# Tuning a minibinder against an Actinomycetes 8-oxo-dGTP diphosphatase

The target enzyme, possibly one domain of it: MRTDLPRGAVAIITNSKGELLLHLRDDIPSIAWPGHWSVLGGGCDPGEHPRRAIVRELREEAGLTITRLEELCEVFDEHGSGQLITVYAANWDGDAALLPLSEGAKLSWVAPGQLDTLTIPPFIRTAIDRYLAARP

The starting 71-residue minibinder: SIRREIRETVREIMALIREAERKGFQTVARFVEMQLRRIMRGADEEKYLPEVLKQLRKLLRYVRAFLRANQ

Computed backbone of the complex, before any changes:
Amino acid sequence: MRTDLPRGAVAIITNSKGELLLHLRDDIPSIAWPGHWSVLGGGCDPGEHPRRAIVRELREEAGLTITRLEELCEVFDEHGSGQLITVYAANWDGDAALLPLSEGAKLSWVAPGQLDTLTIPPFIRTAIDRYLAARP
Amino acid sequence: SIRREIRETVREIMALIREAERKGFQTVARFVEMQLRRIMRGADEEKYLPEVLKQLRKLLRYVRAFLRANQ
């Protein structure tokens, strides 16, 4: 691991129907990827392992406690946060409408067939496509 | 005032960028500078100032923690 590279973590969360948990990012100028649909996650604190960061971010952002996370890949968010992002996968079958969303405008279950109707950051779409291609 | 708090927070972040540069952490310094510039894109409109300040404080905490962990 490069000693001073900023890191982040995101989670591709699916339910038993195969839907993806996505959130609509606020459309404000000061954030990365404003107004885009993305997955939950955020930046690592200095020295924080990405697995610890994603567990923390899911709890902070959406009140989600998920500890069974599979590491999938790394992607670089060159044009947004500037972070090297570790991508995790997890399963959760709850009701997205009941989660206490603390950031973003909306949190929704999205069927894979509906992804092309949404504006998604390219690095996130790449990660989602890799995940979906790897599913049995 | 929120604008005064923003100015103070920016000043401190900039000082810490320079400290990171002096200590040889050029990648982190560049990252923090780039994030500062992005965050300040929101400062032209009054309605975004609370979010700008929130993001600046988060960035400040990040660079403080980085420098503390790398003493």

The site is mostly loops. On the target it takes in R2 and D4 to P6 near the N-terminus, the stretch from D27 to A32, C44 to P46, and G80 and S81, which lead into strand residues G82 and Q83. The binder faces it with helices 2 and 3.

All structures and binding changes here come from computer prediction, with nothing measured at the bench. Every edit is to the binder, and each mutant is compared with the template, meaning the best design so far.

## The S30 loop and the P46 patch

The first mutant is I39S+Q55W. I39 on helix 2 grazes target S30, and Q55 on helix 3 grazes target I31. The pair is predicted to impair binding, so the starting design remains the template. W55 packs against I31, while S39 still only skims S30. The ring may be too bulky here, or serine may weaken helix 2.

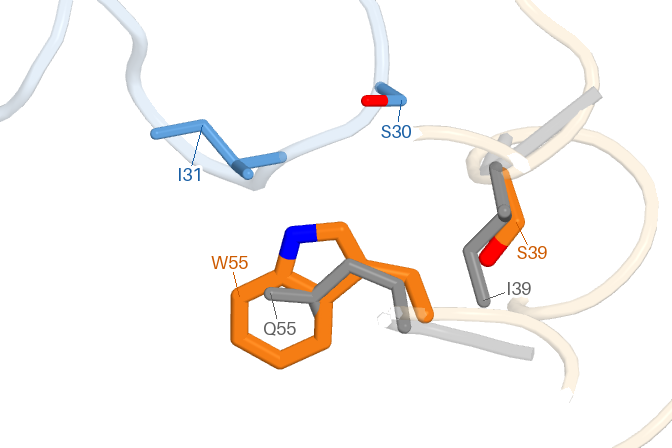
I39S+Q55W beside target S30 and I31, with old side chains in gray, new ones in orange and target residues in blue. Only one of the repeated predictions is pictured each time, with dashes for its possible hydrogen bonds; a bond that most other predictions lack is treated as absent in the text.

R38Y+R41H replaces two helix 2 arginines. R38 hydrogen-bonds to the target's S30 backbone and lies against I31 and A32, while R41 both hydrogen-bonds to and packs against target P29. The change is predicted to be harmful. Y38 keeps A32 but trades S30 and I31 for target G80 and a hydrogen bond to the H79 backbone. H41 still touches P29 but makes no hydrogen bond, probably for lack of reach.

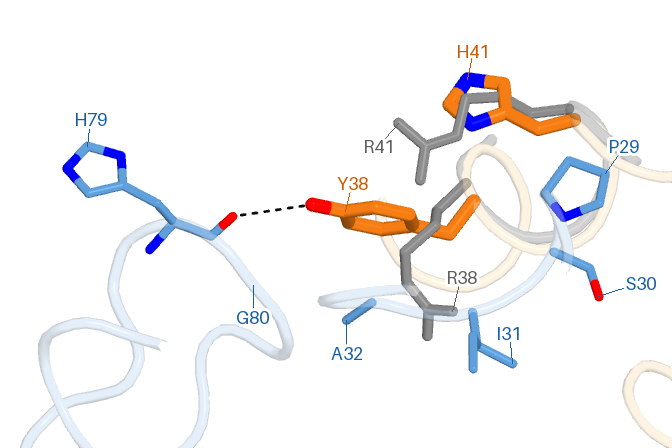
R38Y+R41H with target P29 to A32, H79 and G80.

In I39V+F66L, the old residues are the isoleucine near target S30 and a helix 3 phenylalanine resting on target P46. This mutant is predicted to diminish binding. Both replacements keep those contacts, though binder F31 loses target Q83. Aromatic rings sit well against proline, so leucine may be a poorer partner, but the valine could also contribute.

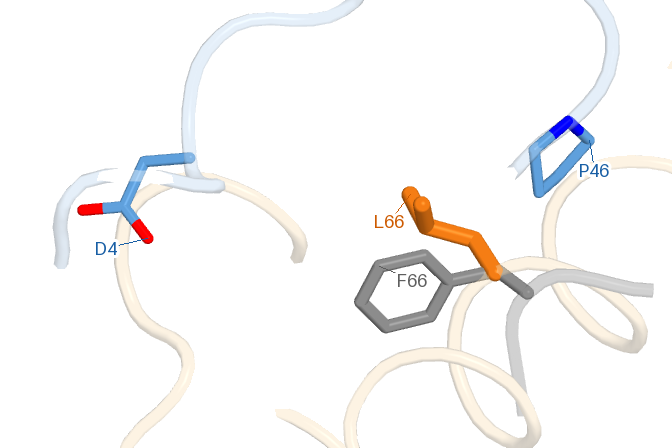
F66L with target D4 and P46.

Y62N changes the other helix 3 aromatic on target P46. It is predicted to destabilize the complex. N62 still touches the proline, but binder F66 loses it and binder E51 comes off target I28. The large ring seems to help seat the whole helix.

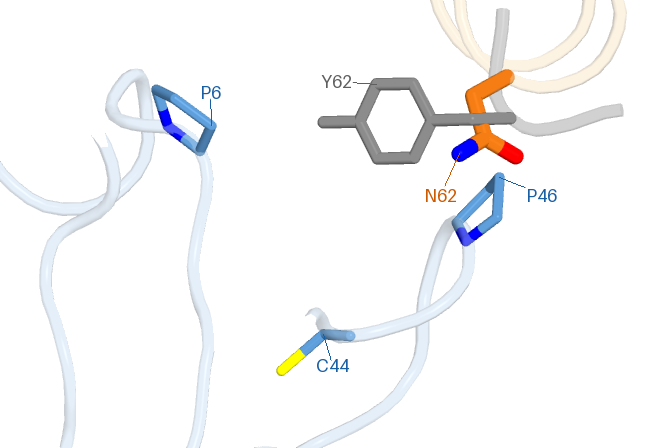
Y62N with target P6, C44 and P46.

## Around target L5, A32 and D45

T27I+R38M edits helix 2, where T27 lies against target D4 and R38 contacts target S30, I31 and A32. The pair is predicted to improve binding and becomes the template. I27 packs on target L5. M38 keeps I31 and A32 without the hydrogen bond, and binder E51 leaves target I28. Both new side chains are nonpolar and meet nonpolar partners, a plausible source of the gain. Unlike tyrosine, flexible methionine stays on I31.

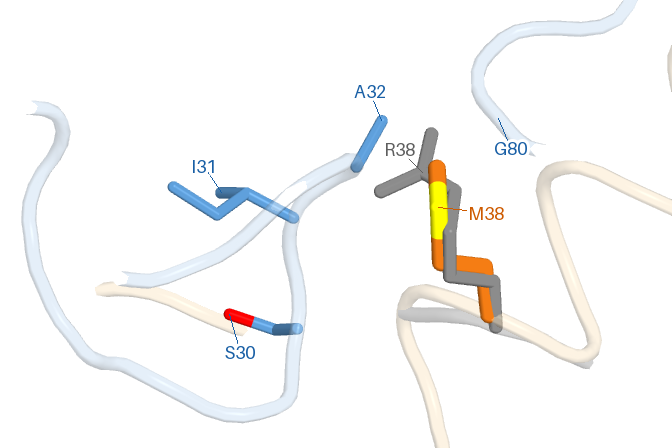
R38M with target S30, I31, A32 and G80.

I27T+A29V reverts the isoleucine on target L5 and changes an alanine with no steady target contact. It is predicted to be harmless, with no real gain, so the template stays. T27 touches target D4 and L5, and V29 makes no lasting contact. Binder E51 regains target I28, while Q55 loses the hydrogen bonds it makes to target S30 in the template. This hints that M38 matters more than I27, though the valine clouds the comparison.

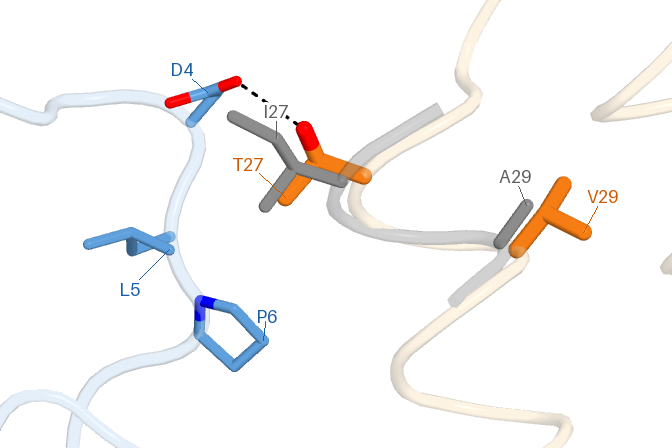
I27T+A29V with target D4, L5 and P6.

On helix 3, K58R+A65K changes a lysine with no steady target contact and an alanine that sits on target P46. Together they are predicted to boost binding, and both enter the template. K65 keeps P46 and adds a salt bridge to target D45, while R58 only brushes target E103. The salt bridge is the likelier cause, although neither edit is tested alone.

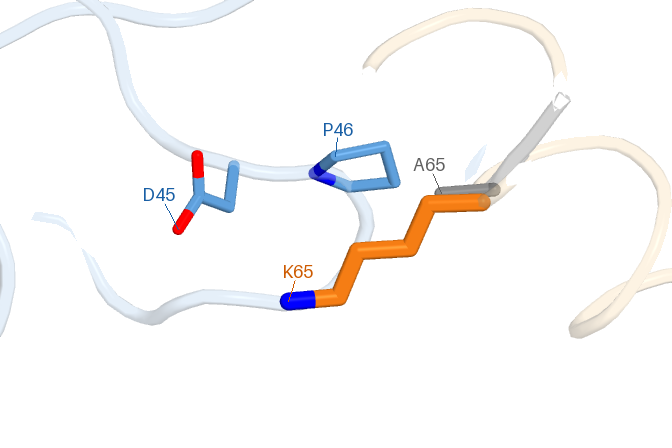
A65K with target D45 and P46.

Next is F31T+G42L, on helix 2. F31 packs against target P6 and Q83, and G42 lies just within reach of target P29 and S30. The mutant is predicted to impair binding severely, and the model cannot place the binder reliably. Removing the ring could leave a gap, and leucine could crowd the loop where glycine leaves room.

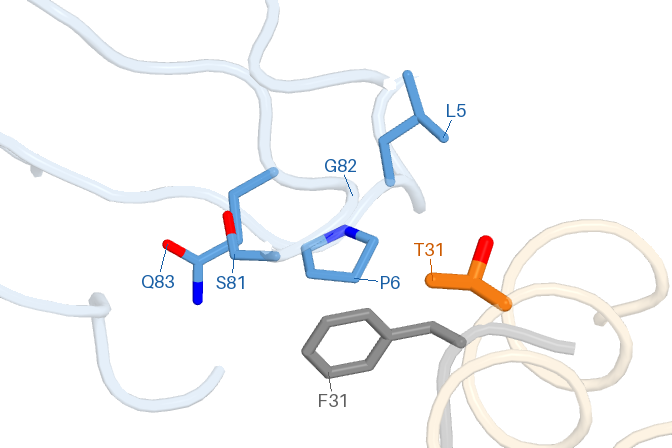
F31T with target L5, P6, S81, G82 and Q83.

## Facing the side chain of target S30

M34S+Q55H alters a methionine that skims target S81 and G82, plus the glutamine that now packs on target S30 and hydrogen-bonds to its side chain and backbone. The prediction is that this diminishes binding. S34 has no steady contact, and H55 only grazes target I28, S30 and I31. Binder I27 takes over target D4 from V28. Looser contact with S30 may explain the loss.

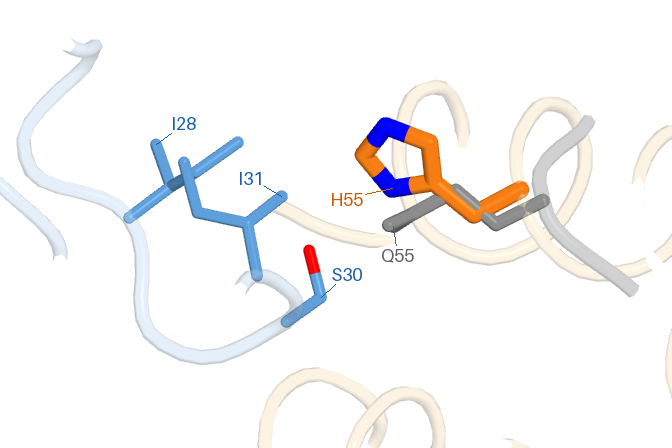
Q55H with target I28, S30 and I31.

Q55D+Y62V changes that same glutamine on target S30 along with the tyrosine on target P46. It is predicted to be very harmful, and no trustworthy bound structure emerges. Losing the tyrosine already looks costly from Y62N, and a short, charged aspartate may be hard to bury against the loop.

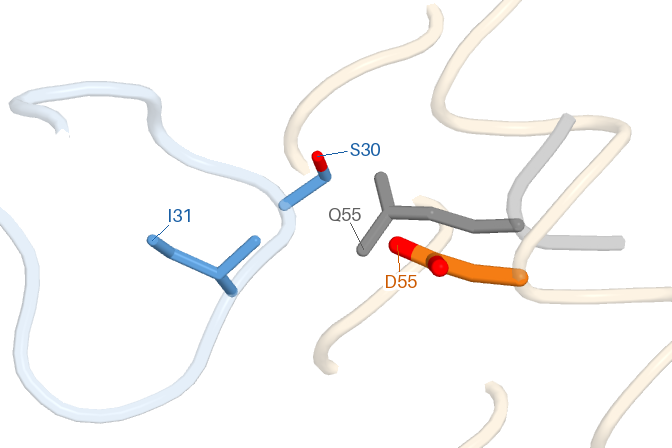
Q55D with target S30 and I31.

In V28T+Q55L, the valine being replaced rests on target D4, and the glutamine is again the one bonded to target S30. Predicted binding is essentially unchanged, and the template is kept. L55 packs on S30 without hydrogen bonds, and T28 has no steady contact. Binder I27 picks up target L5, while N70 loses a hydrogen bond to target T3. Either both edits are neutral or they offset each other.

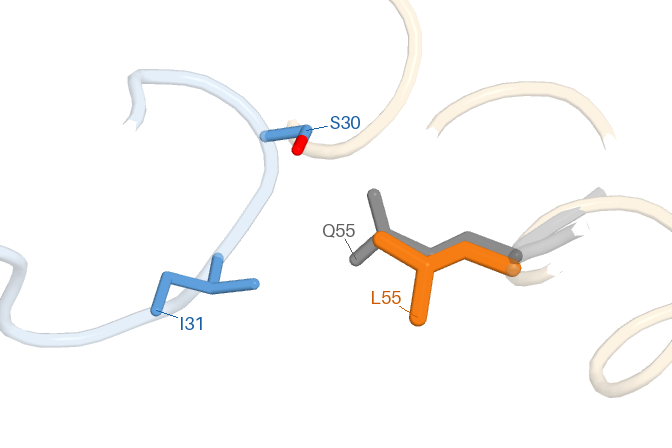
Q55L with target S30 and I31.

## The backbone at target P29

R41M removes an arginine that, in this template, packs on target P29 and hydrogen-bonds to the backbone of target P29 and I31. On its own, the edit is predicted to impair binding. M41 hardly reaches P29. Methionine is long and flexible too, but has nothing to donate to backbone carbonyls, which points to the arginine's polar tip as the useful part.

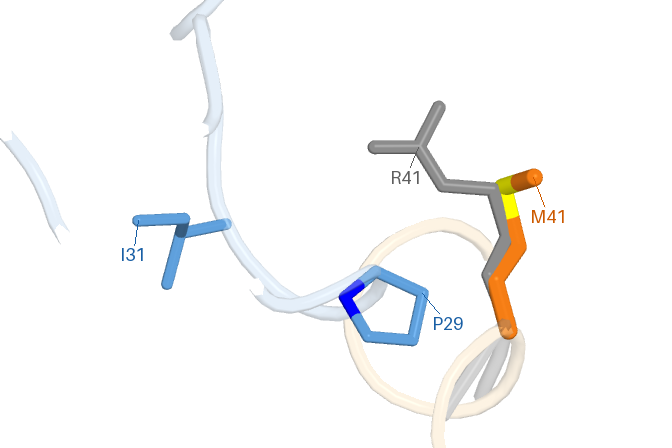
R41M with target P29 and I31.

R41F+V52H pairs a change at that arginine with one at a helix 3 valine that grazes target S30. The complex is predicted to be strongly destabilized. F41 has no steady target contact, and H52 remains marginal. Binder M38 gains S30, but Q55 loses its packing and backbone hydrogen bond there. The loop seems to be held less well from both helices.

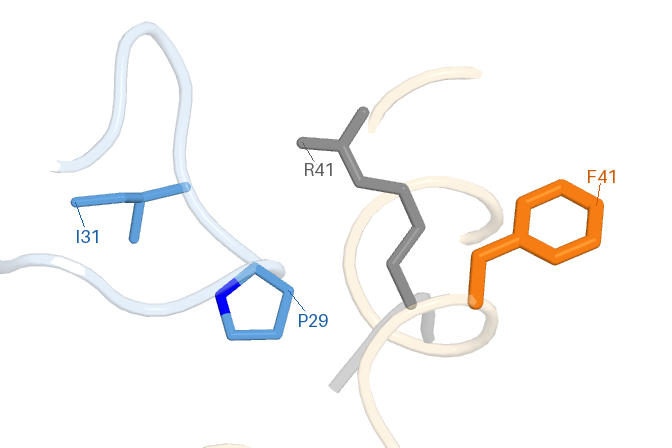
R41F with target P29 and I31.

R41F+E51S again replaces the arginine on target P29, this time with the glutamate that lies against target I28. This combination is predicted to diminish binding sharply. F41 does pack on P29, but S51 only brushes target I28 and S30, and binder Q55 loses its bond to the S30 backbone. A ring on this proline apparently cannot make up for the missing hydrogen bonds, though the serine may add to the damage.

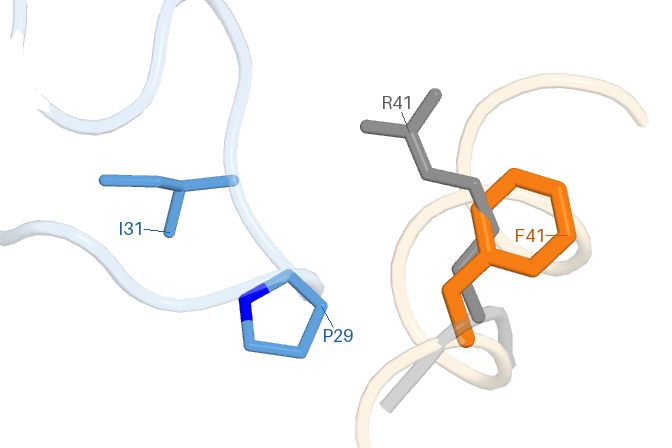
R41F beside target P29 and I31.

## Across the site, from target S81 to P46

M34N changes only the methionine at the edge of target S81 and G82. The edit is predicted to be harmless but no help, and is not carried forward. N34 makes no steady contact, so this position seems to contribute little. That makes histidine the likelier problem in M34S+Q55H.

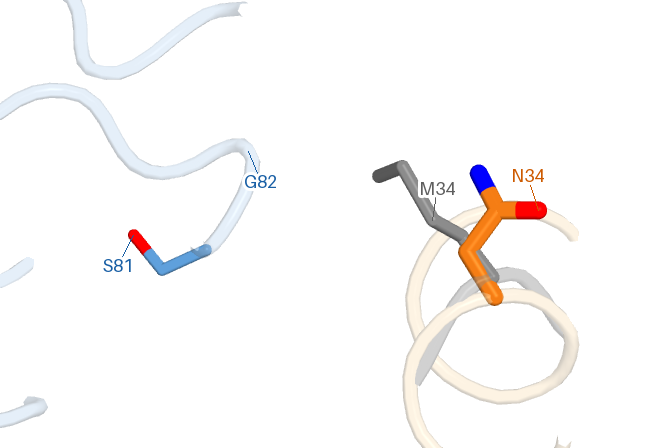
M34N with target S81 and G82.

I39T+E51W replaces the isoleucine skimming target S30 and the glutamate on target I28. It is predicted to be highly harmful. T39 stays marginal and W51 packs on target I28 and I31, but binder Q55 loses both its hydrogen bonds and its packing with S30. The bulky ring may gain its contacts by displacing the loop, although the threonine cannot be cleared.

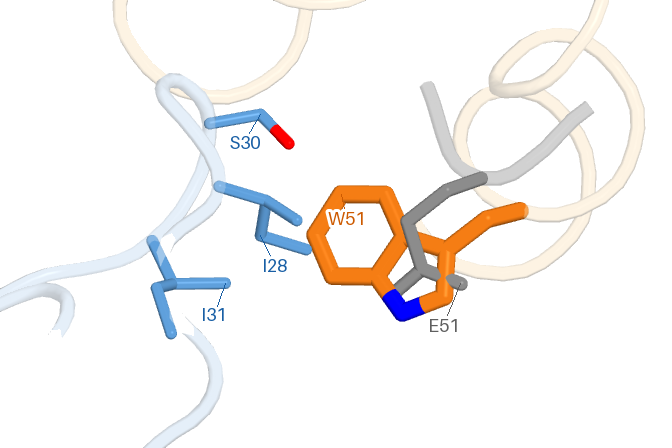
E51W with target I28, S30 and I31.

Q55L, now alone, replaces the glutamine that packs on and hydrogen-bonds to target S30. It is predicted to stabilize the complex, and this mutant becomes the template. L55 packs on S30, which now hydrogen-bonds to the binder's backbone at I39 and G42. A moderately sized nonpolar neighbour may let the serine settle against helix 2. In hindsight, V28T probably masked this benefit.

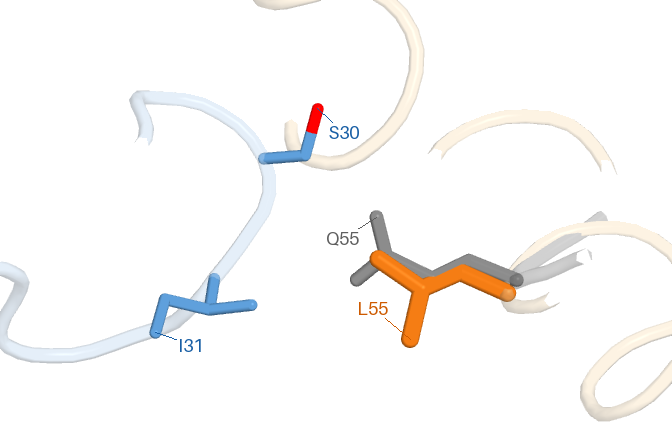
Q55L beside target S30 and I31.

F66M swaps the phenylalanine on target P46 for a flexible chain. Binding is predicted to diminish. M66 still touches P46, but the backbone hydrogen bonds from binder I39 and G42 to target S30 disappear. Together with the leucine variant, this suggests that the ring helps set the binder's overall position.

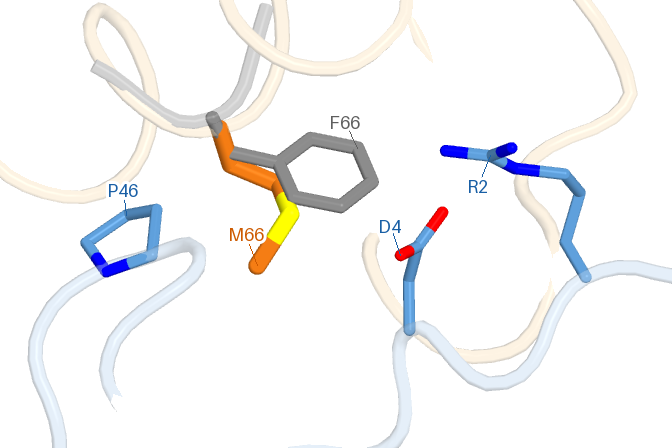
F66M with target R2, D4 and P46.

F25L+R41Q changes a loop phenylalanine with no steady target contact and the arginine that packs on and hydrogen-bonds to target P29. The pair is predicted to impair binding greatly. Q41 keeps the packing but loses the hydrogen bond, perhaps because it is too short, and binder F31 loses target G82. L25 stays off the target, so the contacts do not show its share.

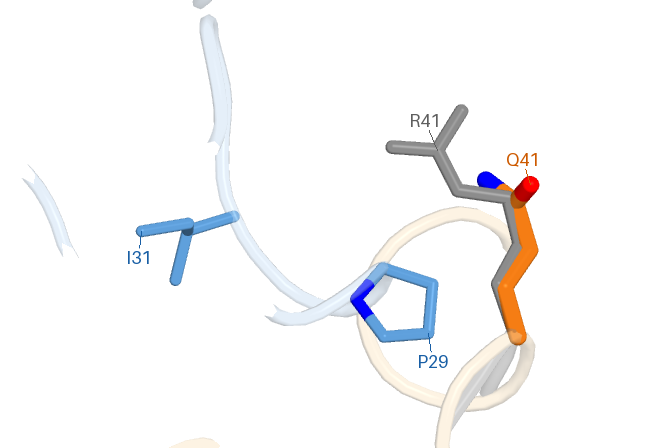
R41Q with target P29 and I31.

## What the target wants

The best design carries T27I+R38M+Q55L+K58R+A65K. It has a confidently modelled interface and is predicted to bind far better than the start.

Its sequence: SIRREIRETVREIMALIREAERKGFQIVARFVEMQLRMIMRGADEEKYLPEVLKLLRRLLRYVRKFLRANQ

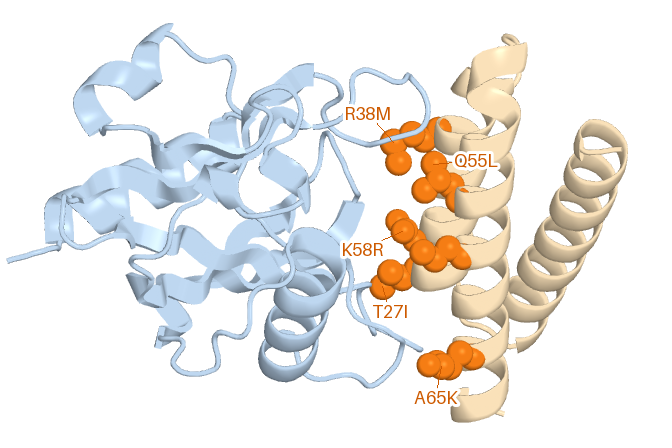
The final complex, with the target in pale blue, the binder in pale orange and side chains that differ from the start as orange spheres.

At the target's I28 to A32 loop, the predictions favor arginine at binder position 41 to reach the P29 backbone, since every mutant replacing it does worse. They favor flexible or moderately sized nonpolar side chains nearby, with M38 on target I31 and A32, and L55 on target S30. Binder I39 and G42 offer their backbone to S30, and E51 lies on target I28, though these three are only changed in pairs.

At target P46, the predictions favor aromatics at binder positions 62 and 66, probably helped by a lysine at 65 that pairs with target D45. Binder F31, on target P6, G82 and Q83, also looks worth keeping. Q35 on the target's S81 backbone and Y48 on target I28 and P29 belong to the interface but are untested, while binder positions 27 and 34 appear more tolerant.

The modelled results argue against removing those aromatics, and against crowding the S30 loop with new rings at binder positions 38, 51 or 55, although those rings are only tried alongside other edits. An added contact is a poor guide by itself, because both tryptophan mutants gain packing and are still predicted to bind worse.